# A nanobody against the HotDog domain of mouse ACOT9

The binder covers a largely helical face of the HotDog ACOT-type domain of mouse mitochondrial acyl-coenzyme A thioesterase 9. Acidic and hydrophobic side chains share this surface, which is bordered by strands and a loop. The binder is a 114-residue nanobody (VHH).

Target sequence: SYIEVLLPLGTDPELRDKYVTVQNTVRFGRILEDLDSLGVLVCYMHNHNHSTKMSPLSIVTVLVDKIDMCKHSLSPEQDIKFTGHVSWVGNTSMEVKMKMFQLHNDEKYWPVLDATFVMVARDSE

Starting nanobody: DVQLQESGGGLVQAGGSLRLSCAASGSIDGLYMLGWWRQAPGKEREFVARILIRFGTELADSVKGRFTISIDSAENTLALQMNRLKPEDTAVYYCFAINRREYWGQGTQVTVSS

Modelled complex:
């Protein structure tokens, strides 16, 4: 499955306050939280897109395989776009590839970050 | 762990409205997603609406324009406002939440008569 979400930092000051420090820098810890939640949501939606039944399984992040910062720095005032998809499915595991983009010159989203997470589905008990 | 309890179901005439509520036993702020699924007799559960806590709201095509989903953080509740109800909306409605596990409520019956 594929998820694309938009965080309108450029036009939503209340949202921007959550992501930006008083020194006008983007809180990277907040970005990591978004990636973790997106990874879980991608896995959940992948499972439910291929099944209409409710699942008792829990999704656990086992490995952050890598996070690559691209050449462009994080802008405190530009919209952020996240994308995520399952890139590989094992028996109980899924590899989730996620990308973060920021709007450049109000025209194009430029890549800022690539991340690969390994997620495992486990029985709830 | 999160416990979910639905309320607000009942019988309503076609064209009417109902508001469902889902109370959570833990803080909603720690969840990644909250939502509603429904199950009509003899059918599989189907997605109705969800809030991706960090990313926004999604509704099923069949309910767009008629249903609204919202969170009241002060009351720690999820709400589903259902307007212009149709007989095909008849189902048991389940509150559903995700952090790293799936949590479900017990369900509340909504019946729409013609």
């Amino acid at each position: 499955s594929y998820i694309e979400v938009l965080l309108p930092l450029g036009t939503d000051p209340e949202l921007r306050d959550k992501y930006v420090t008083v020194q006008n820098t983007v809180r990277f810890g907040r970005i990591l939280e978004d990636l973790d939640s997106l990874g879980v949501l991608v896995c959940y939606m992948h499972n439910h897109n291929h099944s209409t039944k409710m699942s008792p399984l829990s999704i656990v992040t086992v490995l952050v395989d890598k996070i690559d910062m691209c050449k462009h720095s994080l802008s405190p005032e530009q919209d952020i776009k996240f994308t995520g998809h399952v890139s590989w499915v094992g028996n109980t595991s899924m590899e989730v590839k996620m990308k973060m983009f920021q709007l450049h010159n109000d025209e194009k989203y430029w890549p800022v970050l690539d991340a690969t997470f390994v997620m495992v589905a486990r029985d709830s008990e | 762990d999160v416990q979910l309890q639905e309320s607000g179901g009942g019988l309503v005439q076609a064209g009417g409205s109902l508001r469902l509520s889902c109370a959570a036993s833990g803080s909603i702020d720690g969840l990644y997603m909250l939502g509603w699924w429904r199950q009509a007799p003899g059918k599989e559960r189907e997605f109705v609406a969800r809030i991706l806590i960090r990313f926004g709201t999604e509704l099923a095509d069949s309910v767009k324009g008629r249903f609204t989903i919202s969170i009241d953080s002060a009351e720690n509740t999820l709400a589903l406002q259902m307007n212009r109800l149709k007989p095909e909306d008849t189902a048991v409605y389940y509150c559903f939440a995700i952090n790293r596990r799936e949590y479900w409520g017990q369900g509340t019956q909504v019946t729409v008569s013609s």

Numbering runs sequentially along each chain and follows no antibody scheme. All structures and effects on binding here are computed, and none is measured.

At the start, the nanobody's CDR1 lies over target S37, V40, L41 and Y44. CDR2 reaches the target's acidic E33 and D34 and a hydrophobic patch around L7 and F82, while CDR3 extends from target Y44 to the loop containing I59. Mutations are always in the nanobody, and each mutant is compared with the baseline, the best design up to that point.

## CDR3 and the target loop

Mutant 1 combines N99D, R100H and R101G in CDR3. Predicted affinity increases. R100 forms a salt bridge with target D36 and a backbone hydrogen bond with target I59. H100 keeps that backbone bond, hydrogen-bonds to D36 and the backbone of target S58, and rests against I59. G101 gives up most of the arginine's contact with S58, while D99, like the asparagine, only grazes target V40.

Nearby, binder E102 gains contact with target P56 and a backbone bond to target L57. Glycine's flexibility may let CDR3 settle along this loop, though no single mutation can be credited. All three enter the baseline.

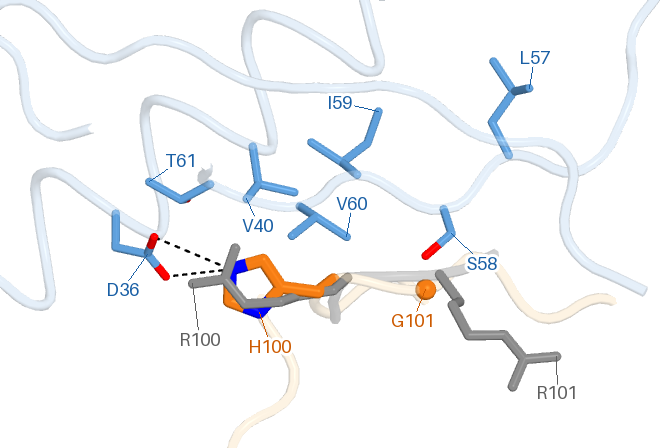
R100H and R101G near target D36, L57, S58 and I59, with old side chains in gray, new ones in orange and target residues in blue. Throughout, dashed lines are the polar contacts of just the one model drawn; only those that persist from model to model count as bonds in the text.

## The helical face and its edges

Mutant 2 pairs L52A in CDR2 with F96G in CDR3, and the result is a large predicted loss. In the baseline, L52 sits against target L41 and F96 against target Y44. Both replacements strip away hydrophobic bulk, plausibly leaving these helix residues poorly covered. The model cannot place the mutant reliably, so its new contacts are unknown.

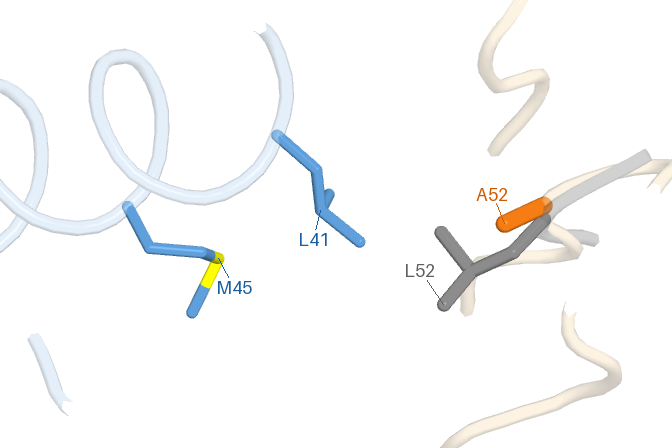
L52A beside target L41 and M45.

With Y32P in CDR1 and G101D in CDR3, mutant 3 comes out far behind in the prediction. Y32 hydrogen-bonds to target D36 and touches S37 and V40. Proline cannot donate that bond and constrains the backbone, while aspartate adds charge and bulk beside target L57 and S58. No dependable binding mode emerges to distinguish these explanations.

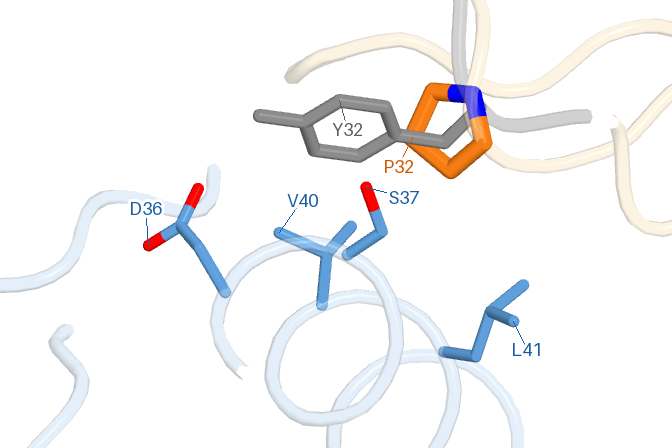
Y32P near target D36, S37, V40 and L41.

Mutant 4 carries I98S and H100I, both in CDR3. Predicted affinity decreases sharply. Serine offers target Y44 much less hydrophobic surface than I98 does, and isoleucine lacks the polar ring atoms with which H100 can bond to target D36. Either could matter, but the mutant's placement is too uncertain to inspect.

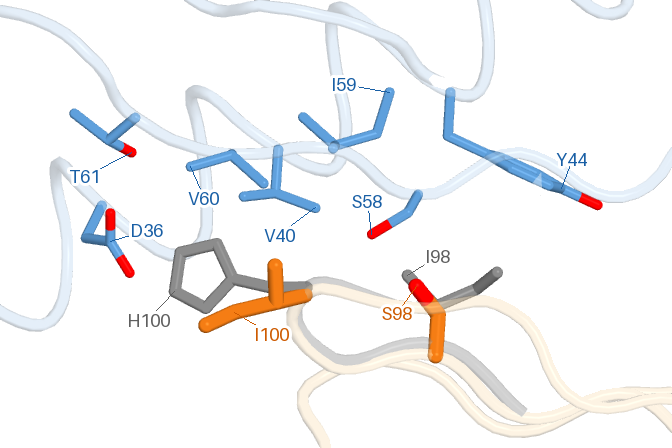
H100I and I98S overlaid on the baseline pose, with target D36, V40, Y44 and I59.

The CDR2 mutations L52H and R54Q make up mutant 5, which is expected to reduce affinity greatly. R54 forms salt bridges with target E33 and D34, despite the like charge of target R30 nearby. Neutral glutamine cannot replace that attraction, and histidine is a more polar neighbor for target L41 than leucine. These are inferences from the baseline, since the new complex is poorly defined.

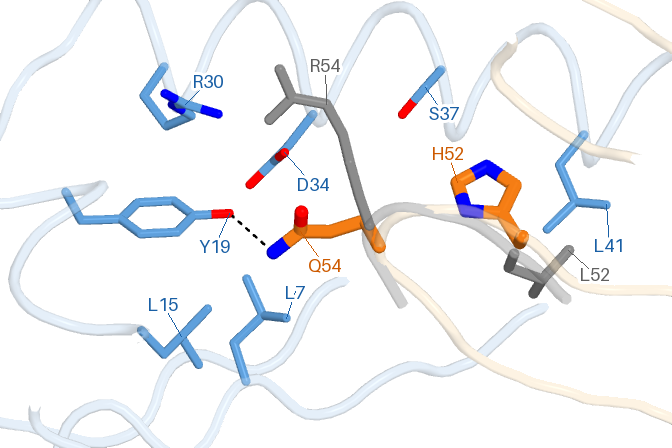
R54Q and L52H near target R30, D34, S37 and L41.

## CDR1 over the target helix

Mutant 6 introduces Y32H in CDR1 and E58Q in CDR2, giving a predicted gain. The hydrogen bond from position 32 moves from target D36 to S37, and the smaller ring lies against target S37, V40 and L41. Binder R54 and F55 also pick up contact with S37, although binder E102 loses its contacts with target P56 and L57.

Q58 brushes target E4 and V5, where the glutamate has no persistent contact. A closer fit around S37 could explain the outcome, as could removing a negative charge near E4. Both mutations are carried forward.

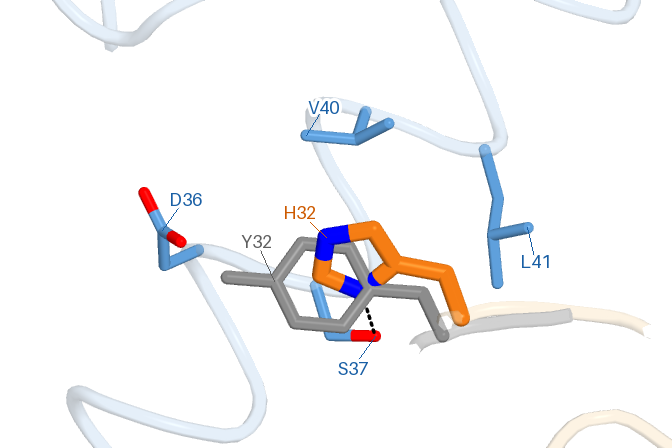
Y32H with target D36, S37, V40 and L41.

In mutant 7, H32Y, D99N and G101R restore three starting residues. It comes out behind in the prediction. Y32 bonds to target D36 again instead of S37 and does not reach L41, while binder R54 and F55 lose contact with S37. R101 touches target S58 and S124, and position 99 remains at the margin of target V40. The baseline is kept.

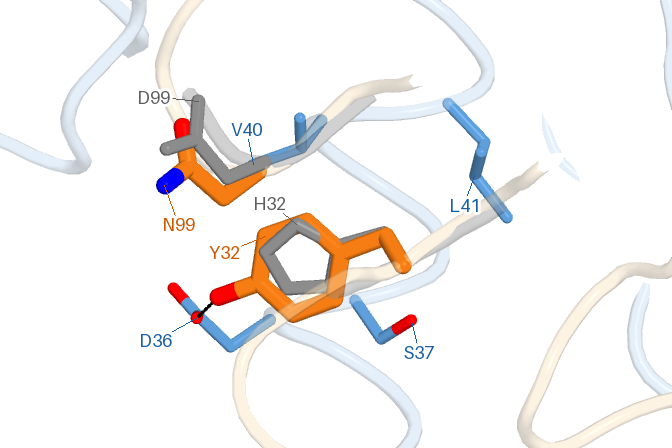
H32Y and D99N near target D36, S37, V40 and L41.

Mutant 8 makes only H32Y and G101R, and predicted affinity decreases. Y32 again exchanges the S37 bond for one to target D36, and R101 rests on target S58. Binder F55 loses S37, although binder R54 gains a hydrogen bond to the backbone of target R30. The decline therefore does not require D99N. The predictions prefer H32 with G101, without separating their contributions.

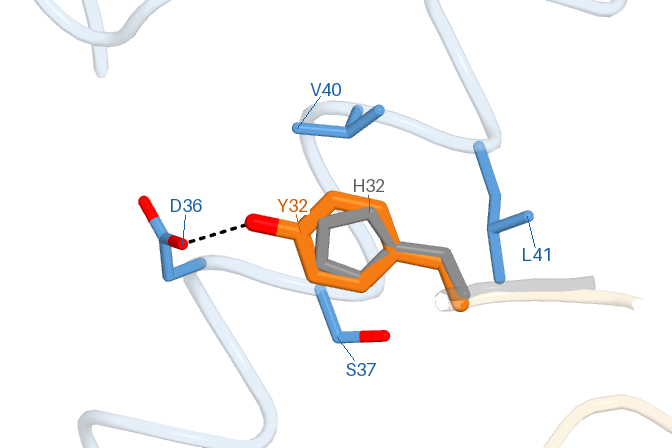
H32Y facing target D36, S37, V40 and L41.

## The hydrophobic patch and the flanks of the site

F55P in CDR2 and G101S in CDR3 give mutant 9 a large predicted loss. F55 spans target V5, L7, L38, L41 and F82 and also touches D34 and S37. Proline has far less reach and may reshape CDR2, while serine restricts the backbone more than glycine. Losing the aromatic ring is a plausible cause, but there is no trustworthy complex to confirm it.

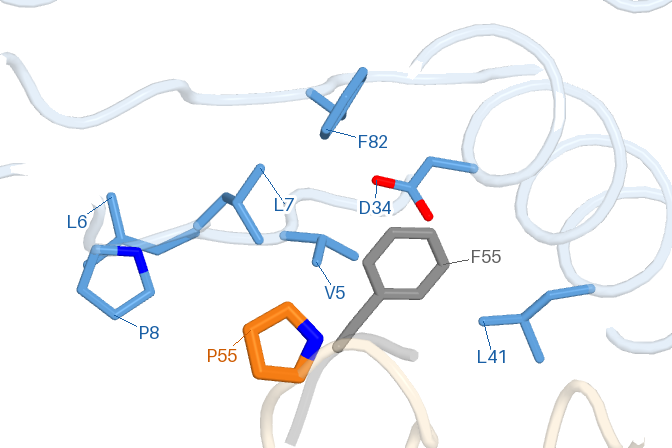
F55P near target V5, L7, L41 and F82.

Mutant 10 combines L52N in CDR2 with G101V and E102D in CDR3. Predicted affinity decreases steeply. Asparagine puts a polar amide where leucine meets target L41, valine adds a branched side chain beside the target loop, and aspartate shortens the residue lying against target Y44. The binding mode is unresolved, leaving all three as candidates.

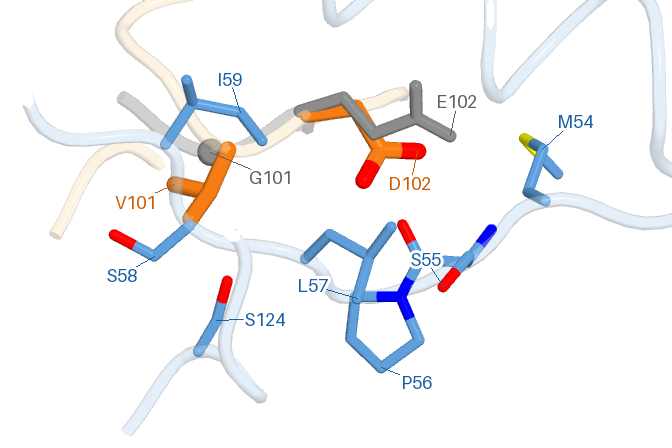
E102D and G101V overlaid on the baseline pose, with target P56, L57, S58 and I59.

Mutant 11, with R50P in CDR2 and E102K in CDR3, comes out far behind in the prediction. R50 only skims target M45, and E102 lies against target Y44 without a salt bridge, so these contacts explain little. Proline may distort the base of CDR2, or the charge reversal may unsettle CDR3. The model finds no convincing arrangement for the pair.

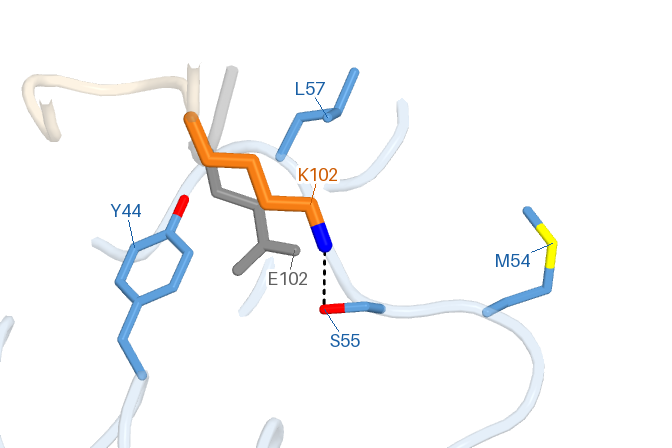
E102K near target Y44, M54, S55 and L57.

For mutant 12, the CDR2 mutations are R50H and R54N. They are expected to reduce affinity substantially. R50 has little contact with target M45 to lose, whereas short, neutral asparagine cannot reproduce the salt bridges from R54 to target E33 and D34. The placement is again uncertain. Together with mutant 5, this suggests a need for positive charge here, though R54 is never changed alone.

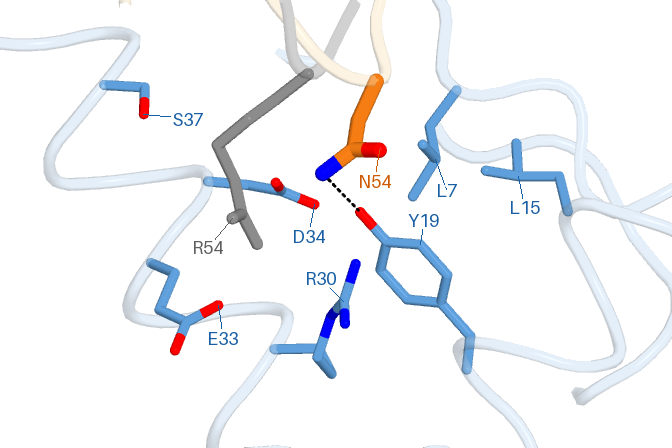
R54N near target R30, E33, D34 and S37.

Mutant 13 brings M33A in CDR1 together with I98G and G101A in CDR3. The predicted loss is large. M33 covers target L41 and Y44, and I98 also meets Y44, so trimming both probably uncovers this hydrophobic stretch. Alanine adds a methyl group near target L57 and S58, whose effect cannot be judged without a reliable model of the complex.

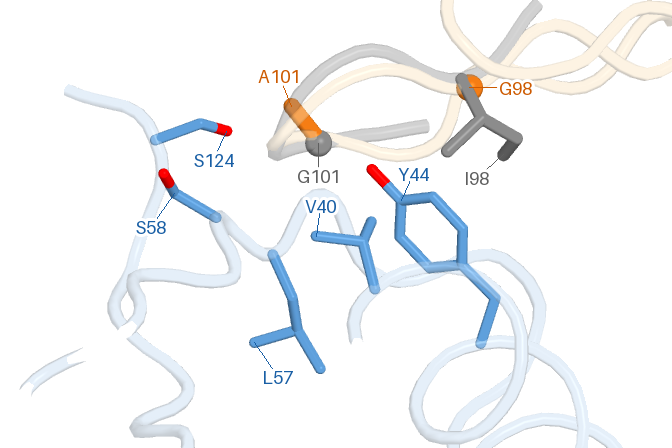
G101A and I98G near target V40, Y44, L57 and S58.

## CDR2 and CDR3 between the helix and the strands

Mutant 14 reverts two positions, through Q58E in CDR2 and H100R in CDR3. Predicted affinity is essentially unchanged. E58 loses the faint contact with target E4 and V5. R100 keeps the backbone bond to target I59, but gives up histidine's packing against I59 and V60 and approaches the like-charged target R122. Unless the effects cancel, neither Q58 nor H100 is crucial in this setting. The baseline retains both.

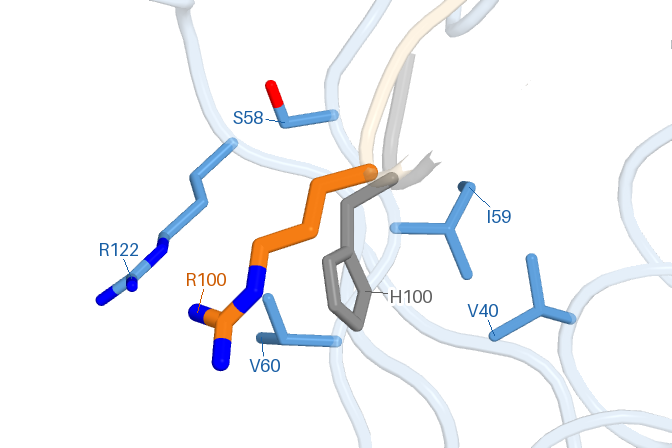
H100R near target V40, I59, V60 and R122.

Mutant 15 pairs F55L in CDR2 with F96M in CDR3, and predicted affinity decreases markedly. Both replacements are hydrophobic, but neither has a flat aromatic ring. F96 only grazes target Y44 in this baseline, while F55 fills the broad patch between target L7, L41 and F82. Leucine may be too small for that space, although the paired mutations and an ill-defined complex leave this unproven.

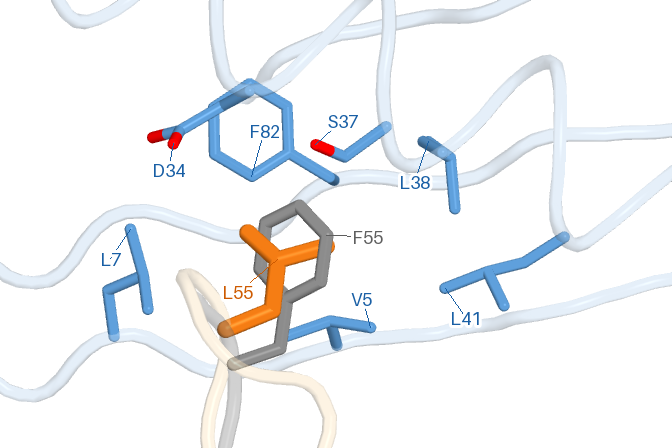
F55L among target V5, L7, L38, L41 and F82.

Mutant 16 carries I98L and H100Y in CDR3. It comes out ahead in the prediction. L98 keeps the contact with target Y44 and adds V40. Y100 preserves the backbone bond to target I59, hydrogen-bonds to D36, which H100 no longer does in this baseline, and lies against D36, V40, I59 and V62. Tyrosine seems suited to this mixed surface, offering a ring for the hydrophobic residues and a hydroxyl for the acid.

Binder E102 also regains target P56 and hydrogen-bonds to the backbone of L57, while binder H32 loses contact with target L41. Both mutations are kept, and they share the credit.

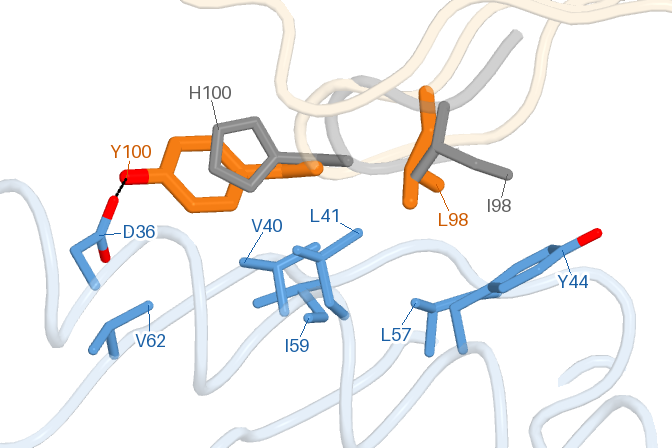
H100Y and I98L with target D36, V40, Y44, I59 and V62.

## The resulting complex

Mutant 16 is the best design overall. It differs from the start by Y32H, E58Q, I98L, N99D, R100Y and R101G, comes out far ahead of it in the prediction, and has a confidently modelled interface.

Final nanobody: DVQLQESGGGLVQAGGSLRLSCAASGSIDGLHMLGWWRQAPGKEREFVARILIRFGTQLADSVKGRFTISIDSAENTLALQMNRLKPEDTAVYYCFALDYGEYWGQGTQVTVSS

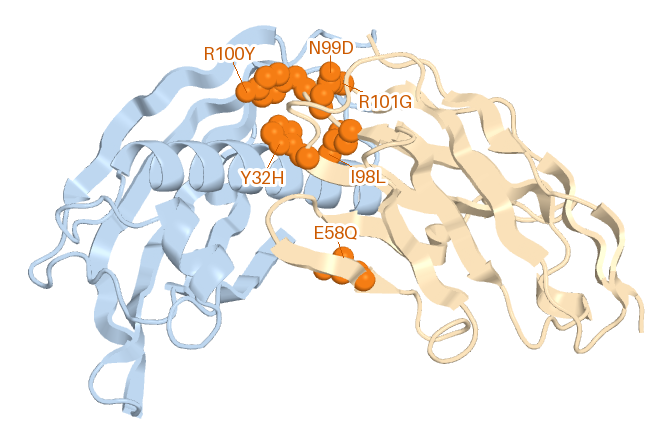
The whole final complex, with the target in pale blue, the binder in pale orange and side chains that differ from the start as orange spheres.

## What this target wants from a binder

The predictions favor broad hydrophobic coverage with well-placed polar partners. In CDR2, that means an aromatic F55 in the patch formed by target V5, L7, L38, L41 and F82, and a long, positive R54 at target E33 and D34. Binder M33, L52, F96 and L98 supply the nonpolar bulk that covers target V40, L41 and Y44, while a compact H32 hydrogen-bonds to target S37.

In CDR3, they favor a tyrosine at 100 that both bonds to target D36 and covers V40, I59 and V62. A flexible G101 beside it accompanies backbone bonds from binder Y100 and E102 to target I59 and L57. The evidence for particular side chains at binder positions 58 and 99 is weak.

The predictions disfavor combinations that shrink the hydrophobic residues or make them polar, neutralize R54, shorten E102 or reverse its charge, or put proline at 32, 50 or 55. Every mutant replacing G101 also falls behind. Because all mutations are made in groups, these preferences are firmer for the combinations than for any one residue.